# Mutating a nanobody against a WbqC family protein

The target was a bacterial WbqC family protein: MKLAIMQPYLFPYLGYFQLMHAVDSFVVYDDVNFIKGGWINRNNILCNGNRQLITLPLLAASPNKLINQIEISSQHKILQSIQQNYRKAPHFESIYPLLESILRYESRNLADFLDFQLRSICAQLDLRPKWHTSSALGKNCELRGQDKVLAICEQLGATEYINLPGGKVLYGPQAFASHGLKLSFIEPRAVSYQQFGNGFLPNLSIIDVMMFNDKEQCAKLLQEYDLG

The starting nanobody, numbered sequentially rather than by an antibody scheme: QVQLQESGGGLVQAGGSLRLSCAASGNINDDTPMGWYRQAPGKEREFVAGIRNSNTRYADSVKGRFTISRDNAKNTVYLQMNSLKPEDTAVYYCAAADTLTRRLYWGQGTQVTVSS

Predicted complex (target, then binder):
Amino acid sequence: MKLAIMQPYLFPYLGYFQLMHAVDSFVVYDDVNFIKGGWINRNNILCNGNRQLITLPLLAASPNKLINQIEISSQHKILQSIQQNYRKAPHFESIYPLLESILRYESRNLADFLDFQLRSICAQLDLRPKWHTSSALGKNCELRGQDKVLAICEQLGATEYINLPGGKVLYGPQAFASHGLKLSFIEPRAVSYQQFGNGFLPNLSIIDVMMFNDKEQCAKLLQEYDLG
Amino acid sequence: QVQLQESGGGLVQAGGSLRLSCAASGNINDDTPMGWYRQAPGKEREFVAGIRNSNTRYADSVKGRFTISRDNAKNTVYLQMNSLKPEDTAVYYCAAADTLTRRLYWGQGTQVTVSS
């Protein structure tokens, strides 16, 4: 059984969903500390050939709080920004209602909202991992870092742990092998697709990917990675 | 792209200490995984230490002697190297995961030489 464990991110980039394509089970890492300036509540969308940062506003967010202890502010302009920037995109009419339903989801809890968002986008992308929530897995809440990941893998009966390339500085193959685990990393391939103009701005939110690519095109993009 | 500048290398006698610094800029945030690798002459580059937030990892050969730390306000990661041995002689490279391309990038490296 192949497993990934990731902090929930706001409308993540393609590589995040390529990770979910590569695994059988996915753990939403809701019981680790919040980090300001990360991707948990922020991402980039396309604006006139440039990156525009969208931010989900939070109430009293702090690096001393777990992600599942943070509340969402009731006011944001994300839907307005998506509408303004993408109204002429080829798949706006099919994708905007999905994004509206996600952003109108009535939860004040950041982790619950992001979990709903990830599941909703995965359904649109025909990704069906077995879902878990880290905080619901019992006694692992006292562990940190690599030890926490190893404990979750053991509890769920994983045989392979897969992460994104940044994980190479965090996770060692010998520690995983001593627990009967293969450690692998996604290597996303460079991709391009038609946006509004003659150029291409890479590494945006999954919103951009879905606005310019139908389900079949998205399925091809989800496969554009190597394991190593 | 993320840009990385190492400093703090030099010549030191065995048993001594050095502190390496790596200033990061560009496509980086507080959640960026960062680390140190090293390459001795004729050998492959090897992992030394890594950090993301407060979570750290060390190669077995440096545990208890080296400490990695990070100052998010300065976007700088440090490697405190104590009880240095001649075997620690290498070029030390900083690494970081670029937030846009999602790839690991490397600095130019800084030479550490430990004399017996």

All structures and effects described here were computed, not measured, and real binding may differ.

## The CDR loops and the target's Y13, I35 and W39

The first mutant, I51Y/R102L, was predicted to bind about as well as the starting design, which remained the parent. In CDR2, I51 had only grazed the target's V169 and L170, and tyrosine found no lasting contact. In CDR3, R102 had rested on the target's Y13, whereas leucine lay against L164 and formed a backbone-to-backbone hydrogen bond with G166. One set of contacts had apparently been traded for another of similar worth.

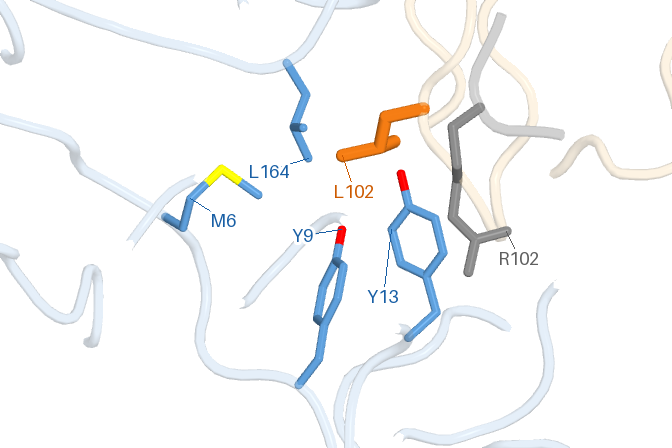
R102L beside the target's Y9, Y13 and L164, with the old side chain gray, the new one orange and target residues blue. The close-ups each come from a single predicted structure, whose polar contacts are dashed; the text counts only contacts that most of the models share.

The computed outcome of D31L, in CDR1, was a loss of binding. Aspartate had touched the target's I35 and hydrogen-bonded to Y9. Leucine reached I35 and G37, but its hydrocarbon side chain could not form that bond. Elsewhere, the binder's F47 gained contacts with target residues L170 to G172, while its R57 lost hydrogen bonds to the backbone of K168 and Y171. The extra packing probably did not repay the polar losses.

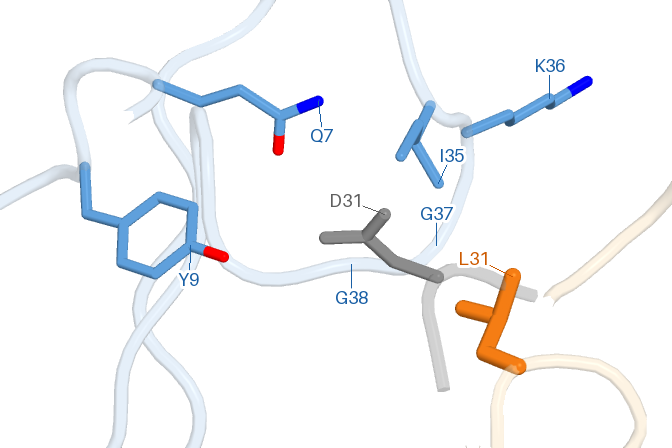
D31L near the target's Y9, I35 and G37.

According to the model, L100H likely enhanced binding, and this mutant became the parent. The CDR3 leucine had leaned on the target's R51 and bonded to N203 through its own backbone. Histidine instead settled against the target's Y13 and W39, with hydrogen bonds to N43 and the backbone of N203. The binder's R102 also gained a bond to the target's Y9. A flat ring with polar atoms seemed well suited to this mixture of aromatic and polar neighbors.

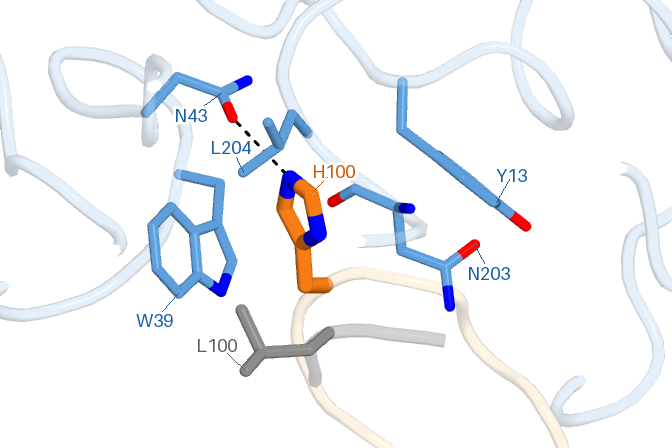
L100H among the target's Y13, W39, N43 and N203, with the old binder laid onto the new pose.

N29S was predicted to weaken binding and was dropped. In this parent, N29 of CDR1 only brushed the target's I35 to G38 loop, and the shorter serine made no consistent contact. The binder's R103 and L104 even gained contacts, with the target's P188 backbone and G166 respectively, so the contacts did not readily explain the decline.

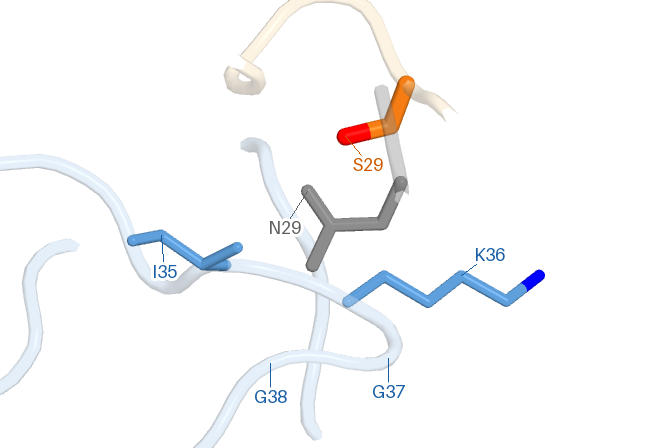
N29S beside the target loop from I35 to G38.

The modelled result of G50A/T99S was a loss of binding, so the parent stayed. Alanine in CDR2 pressed on the target's V169, which glycine had scarcely reached. Serine in CDR3 kept threonine's hydrogen bond to the target's W39 and added one through its backbone. However, the binder's R57 no longer lay against the target's L170. That may have outweighed the local gains, though neither mutation could be blamed individually.

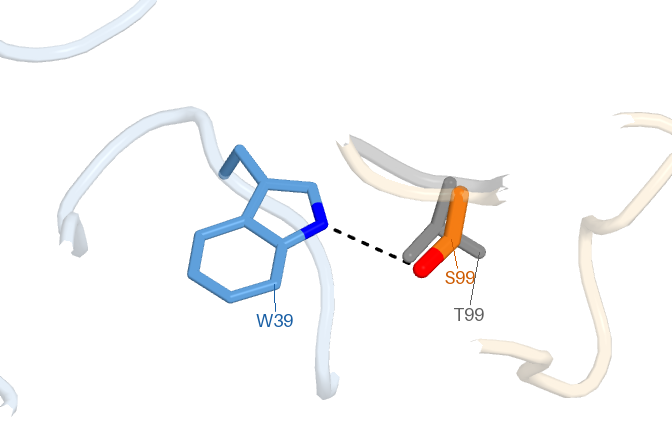
T99S next to the target's W39.

By the model's account, H100W/R102K likely diminished binding, and it was set aside. Tryptophan lay against the target's N44 and R51, giving up histidine's packing on Y13 and W39 and its bonds to N43 and N203. The double ring may have been too large for the spot histidine occupied. Lysine kept arginine's contacts with the target's L164 and G166 and touched Y13, but lost the bond to Y9. The binder's R57 also lost its bond to the target's V169 backbone.

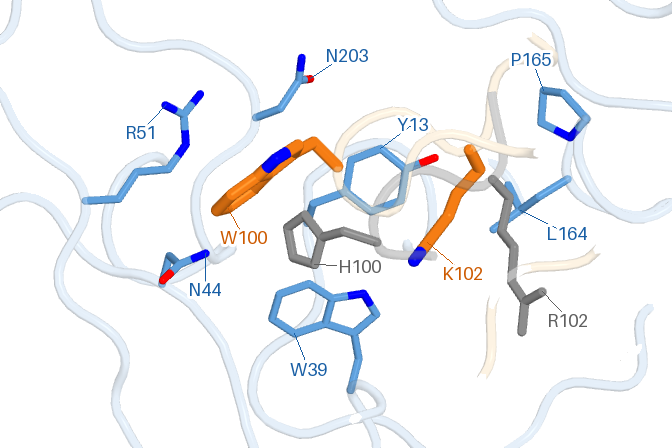
H100W/R102K with the target's Y13, W39, N44, R51 and L164.

## CDR2 and the target's K168 to Y171 segment

On this prediction, G35Y/R52K made binding far weaker, and the parent was retained. The binder's G35, in CDR1, had sat at the edge of contact with the target's V169, while its R52, in CDR2, had rested on L170. The model could not place the mutant with confidence, so there were no new contacts to interpret. A tyrosine ring where there had been no side chain could plausibly have crowded the interface.

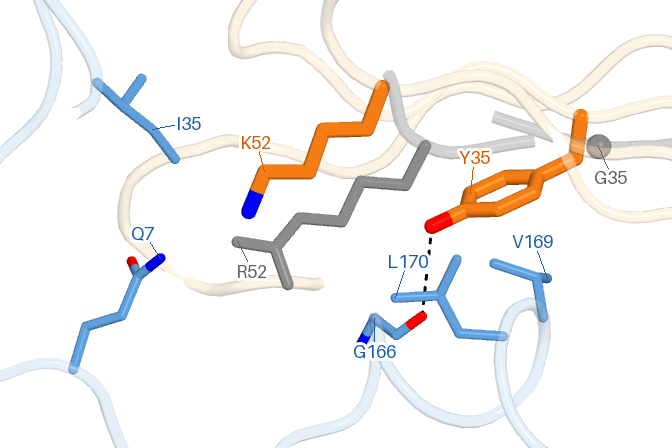
G35Y/R52K near the target's G166, V169 and L170.

The predicted outcome of R52K/N55L was no real change in binding, and the parent again stayed. Lysine lay on the target's L170 as arginine had, and leucine, like asparagine, merely skimmed R144 and G145. The binder's L104 added a contact with the target's P165. Since lysine was tolerated here, G35Y became the likelier cause of the previous mutant's decline.

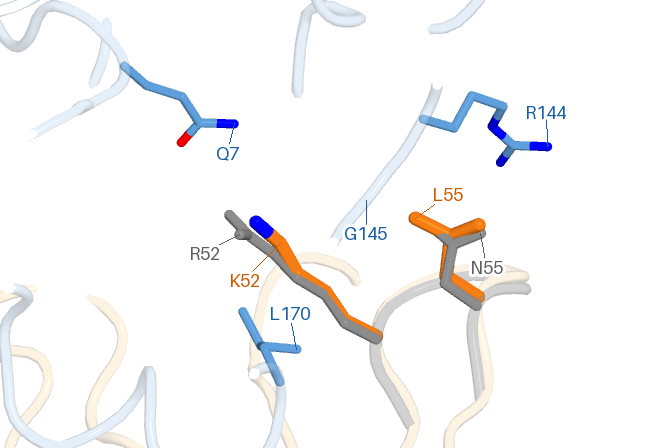
R52K/N55L with the target's R144, G145 and L170.

The model suggested that R57M greatly diminished binding, and it was not kept. This CDR2 arginine had hydrogen-bonded to the backbone of the target's K168, V169 and Y171 while lying against L170 and Y171. Methionine touched Q146 and L170 but made none of those bonds, and a new contact between the binder's A97 and the target's G166 did not compensate. Arginine's guanidinium group can donate to several backbone carbonyls at once, which probably made it an anchor here.

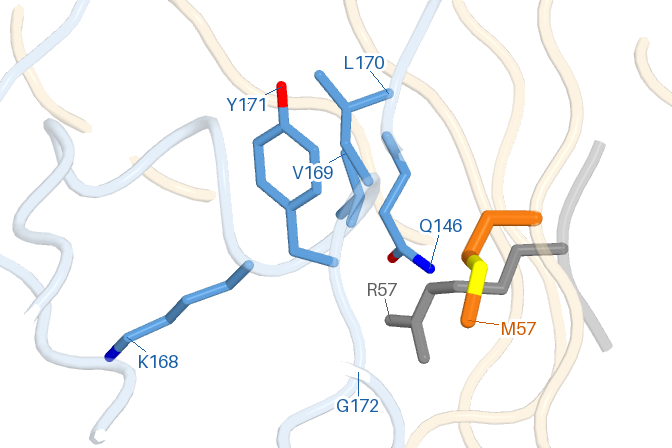
R57M beside the target's Q146 and K168 to Y171.

P33S/R57L was predicted to make binding much weaker and was discarded. In CDR1, proline had covered the target's V169 and L170, whereas serine reached only L170. Leucine at 57 contacted the target's Q146, L170 and Y171, but the backbone hydrogen bonds were again missing. New contacts from the binder's N29, D31 and R52 did not rescue it. As with methionine, nonpolar packing appeared insufficient at 57, although P33S may have shared the blame.

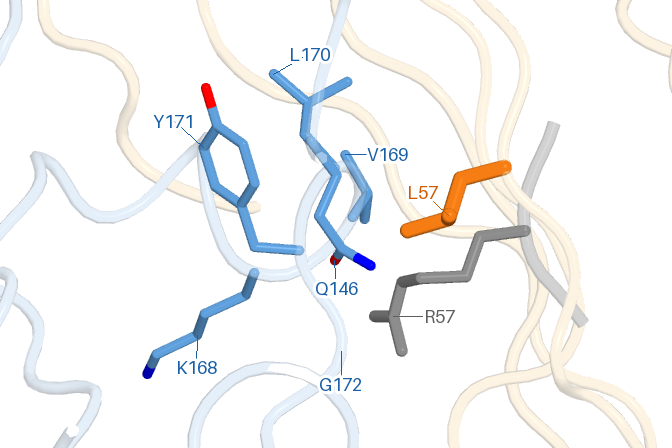
R57L beside the target's Q146, L170 and Y171.

The computed outcome of P33V/R57K was a large loss of binding, leaving the parent unchanged. No reliable arrangement of the complex emerged, so the fate of proline's packing and arginine's hydrogen bonds could not be read. Lysine preserved the positive charge but lacked arginine's broad, flat array of donors. This hinted that charge alone was not enough, with the caveat that removing a rigid proline might also have disturbed CDR1.

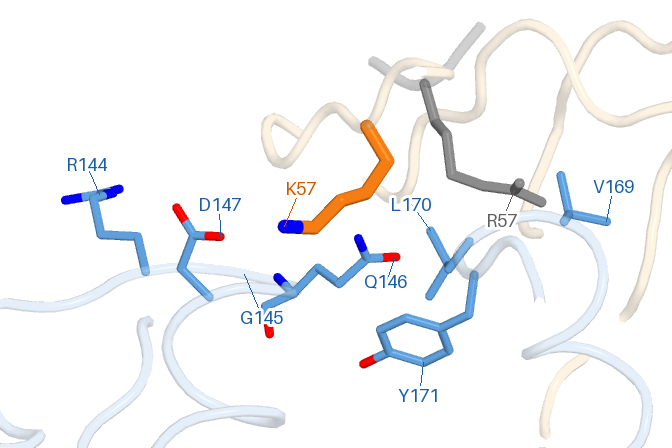
R57K near the target's Q146, V169, L170 and Y171.

## CDR2 and CDR3 around the target's L170, G166 and N203

According to the model, N55Y/R102M likely strengthened binding, and it became the parent. Where asparagine had hardly met the target, tyrosine lay against G145, Q146 and L170 and hydrogen-bonded to the L170 backbone. Its length and hydroxyl seemed to provide what leucine at 55 had not. Methionine gave up arginine's bond to the target's Y9, kept the L164 contact and the backbone bond with G166, and also packed against G166. Either mutation, or both, could have produced the gain.

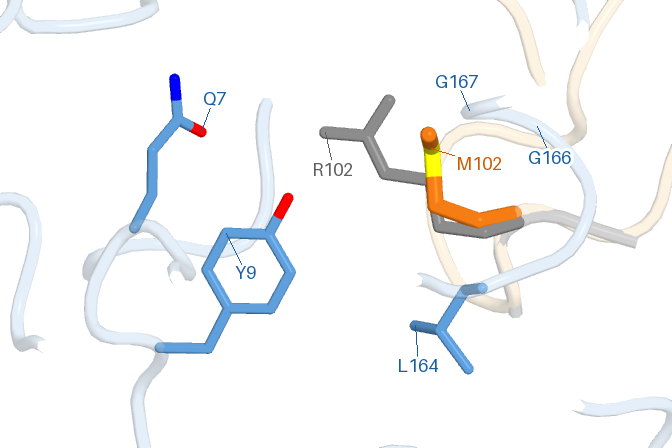
R102M with the target's Y9, L164 and G166.

H100K/T101V was predicted to make binding far weaker and was not carried forward. Valine reproduced threonine's contacts, resting on the target's Y13 and N203 with a backbone bond to Y13. Lysine still touched the target's W39, but lost histidine's other contacts and brought a positive charge close to the target's R51. The binder's T99 also lost its bond to W39. Repulsion and lost contacts made H100K the likelier cause, although it was not tried alone.

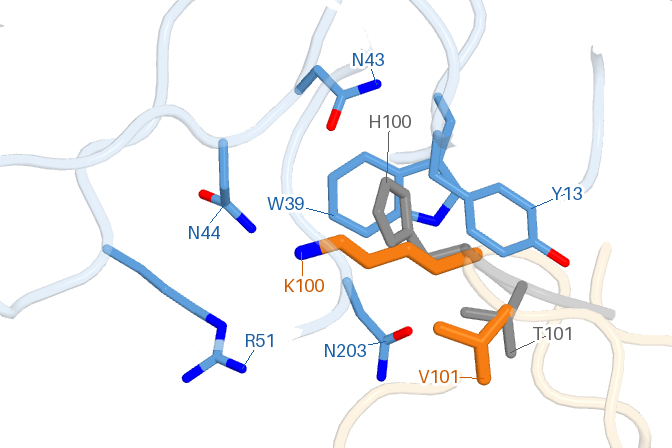
H100K/T101V among the target's Y13, W39, R51 and N203.

The modelled outcome of T99S/H100Y was a gain in binding, and this mutant became the parent. Tyrosine retained histidine's contacts, added packing against the target's N43 and N203, and formed a further hydrogen bond to the S205 backbone. Serine only grazed the target's W39, to which threonine had bonded. Elsewhere, the binder's R103 bonded to the target's P188 backbone, while its Y55 slipped off Q146. The contacts pointed toward tyrosine's ring and hydroxyl as the source of the gain, without isolating them.

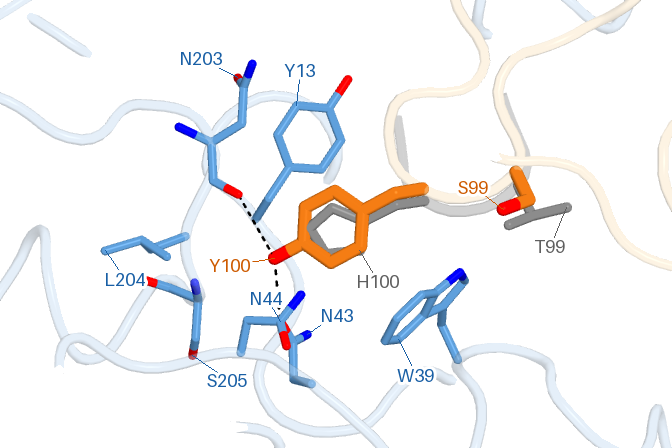
T99S/H100Y with the target's Y13, W39, N43, N203 and S205.

The model indicated that D31M/L104Q likely diminished binding severely, so the parent stayed. The binder's D31 had rested on the target's I35, and its L104, in CDR3, on P165 and K168. The mutant could not be positioned reliably. Polar glutamine may have suited the proline ring and lysine's hydrocarbon stem poorly, but this was also another hydrophobic replacement of D31, so the cause remained open.

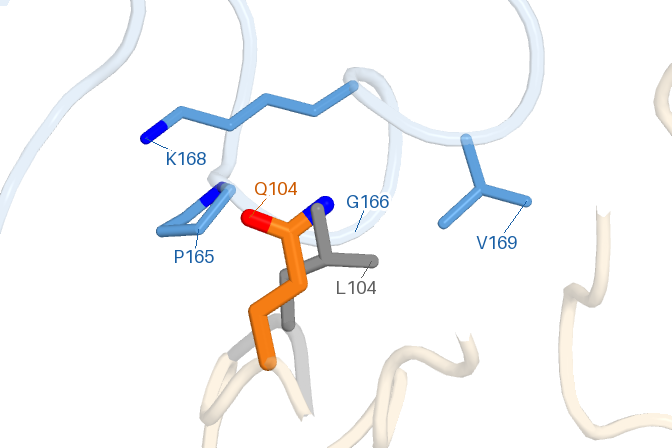
L104Q near the target's P165 and K168.

On this prediction, I51G made binding stronger, and it was kept. Isoleucine had only grazed the target's V169, and glycine did little more, brushing V169 and L170. The binder's Y55 regained its contact with the target's Q146. Direct contacts at 51 did not explain the gain, but glycine's flexibility may have let CDR2 settle more comfortably.

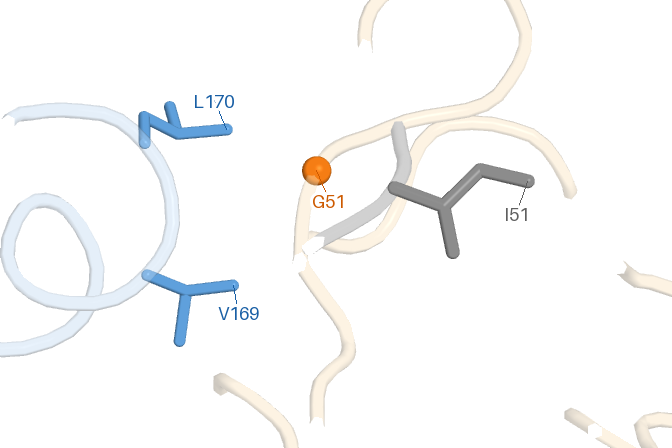
I51G beside the target's V169 and L170.

## The whole interface

The best design carried I51G, N55Y, T99S, L100Y and R102M. It had a confidently modelled interface and was predicted to bind far better than the starting nanobody.

Its sequence was: QVQLQESGGGLVQAGGSLRLSCAASGNINDDTPMGWYRQAPGKEREFVAGGRNSYTRYADSVKGRFTISRDNAKNTVYLQMNSLKPEDTAVYYCAAADSYTMRLYWGQGTQVTVSS

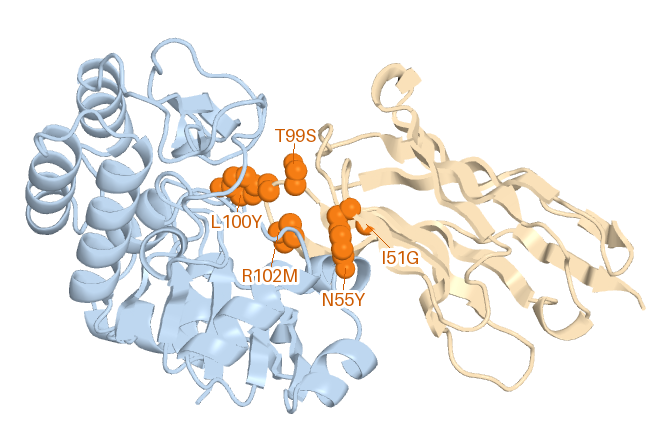
The final complex, with the target pale blue, the binder pale orange and side chains that differ from the start as orange spheres.

The predictions favored a binder that held two parts of this target. At the target's K168 to Y171 segment, they favored arginine at binder position 57, hydrogen-bonding along the backbone. Around it, the binder's P33, F47 and R52 covered the target's hydrophobic V169 and L170, and its Y55 extended the interface to G145 and Q146. Lysine appeared acceptable at 52, and glycine was preferred to isoleucine at 51.

At the target's Y13, W39, N43 and N203, the predictions favored a single aromatic ring able to hydrogen-bond at binder position 100, with tyrosine in the best design and histidine also beneficial. Alongside it, a small hydroxyl side chain at 99 met W39, and T101 lay on Y13 and N203. The nonpolar M102 and L104 of the binder covered the target's L164 to K168.

The predictions argued against replacing the binder's R57 and against swapping D31 or N29 for leucine or serine, respectively. Less certainly, because these changes came in pairs, they disfavored tryptophan at 100, a positive charge there near the target's R51, added bulk at 35 or 50, loss of P33, and a polar side chain at 104.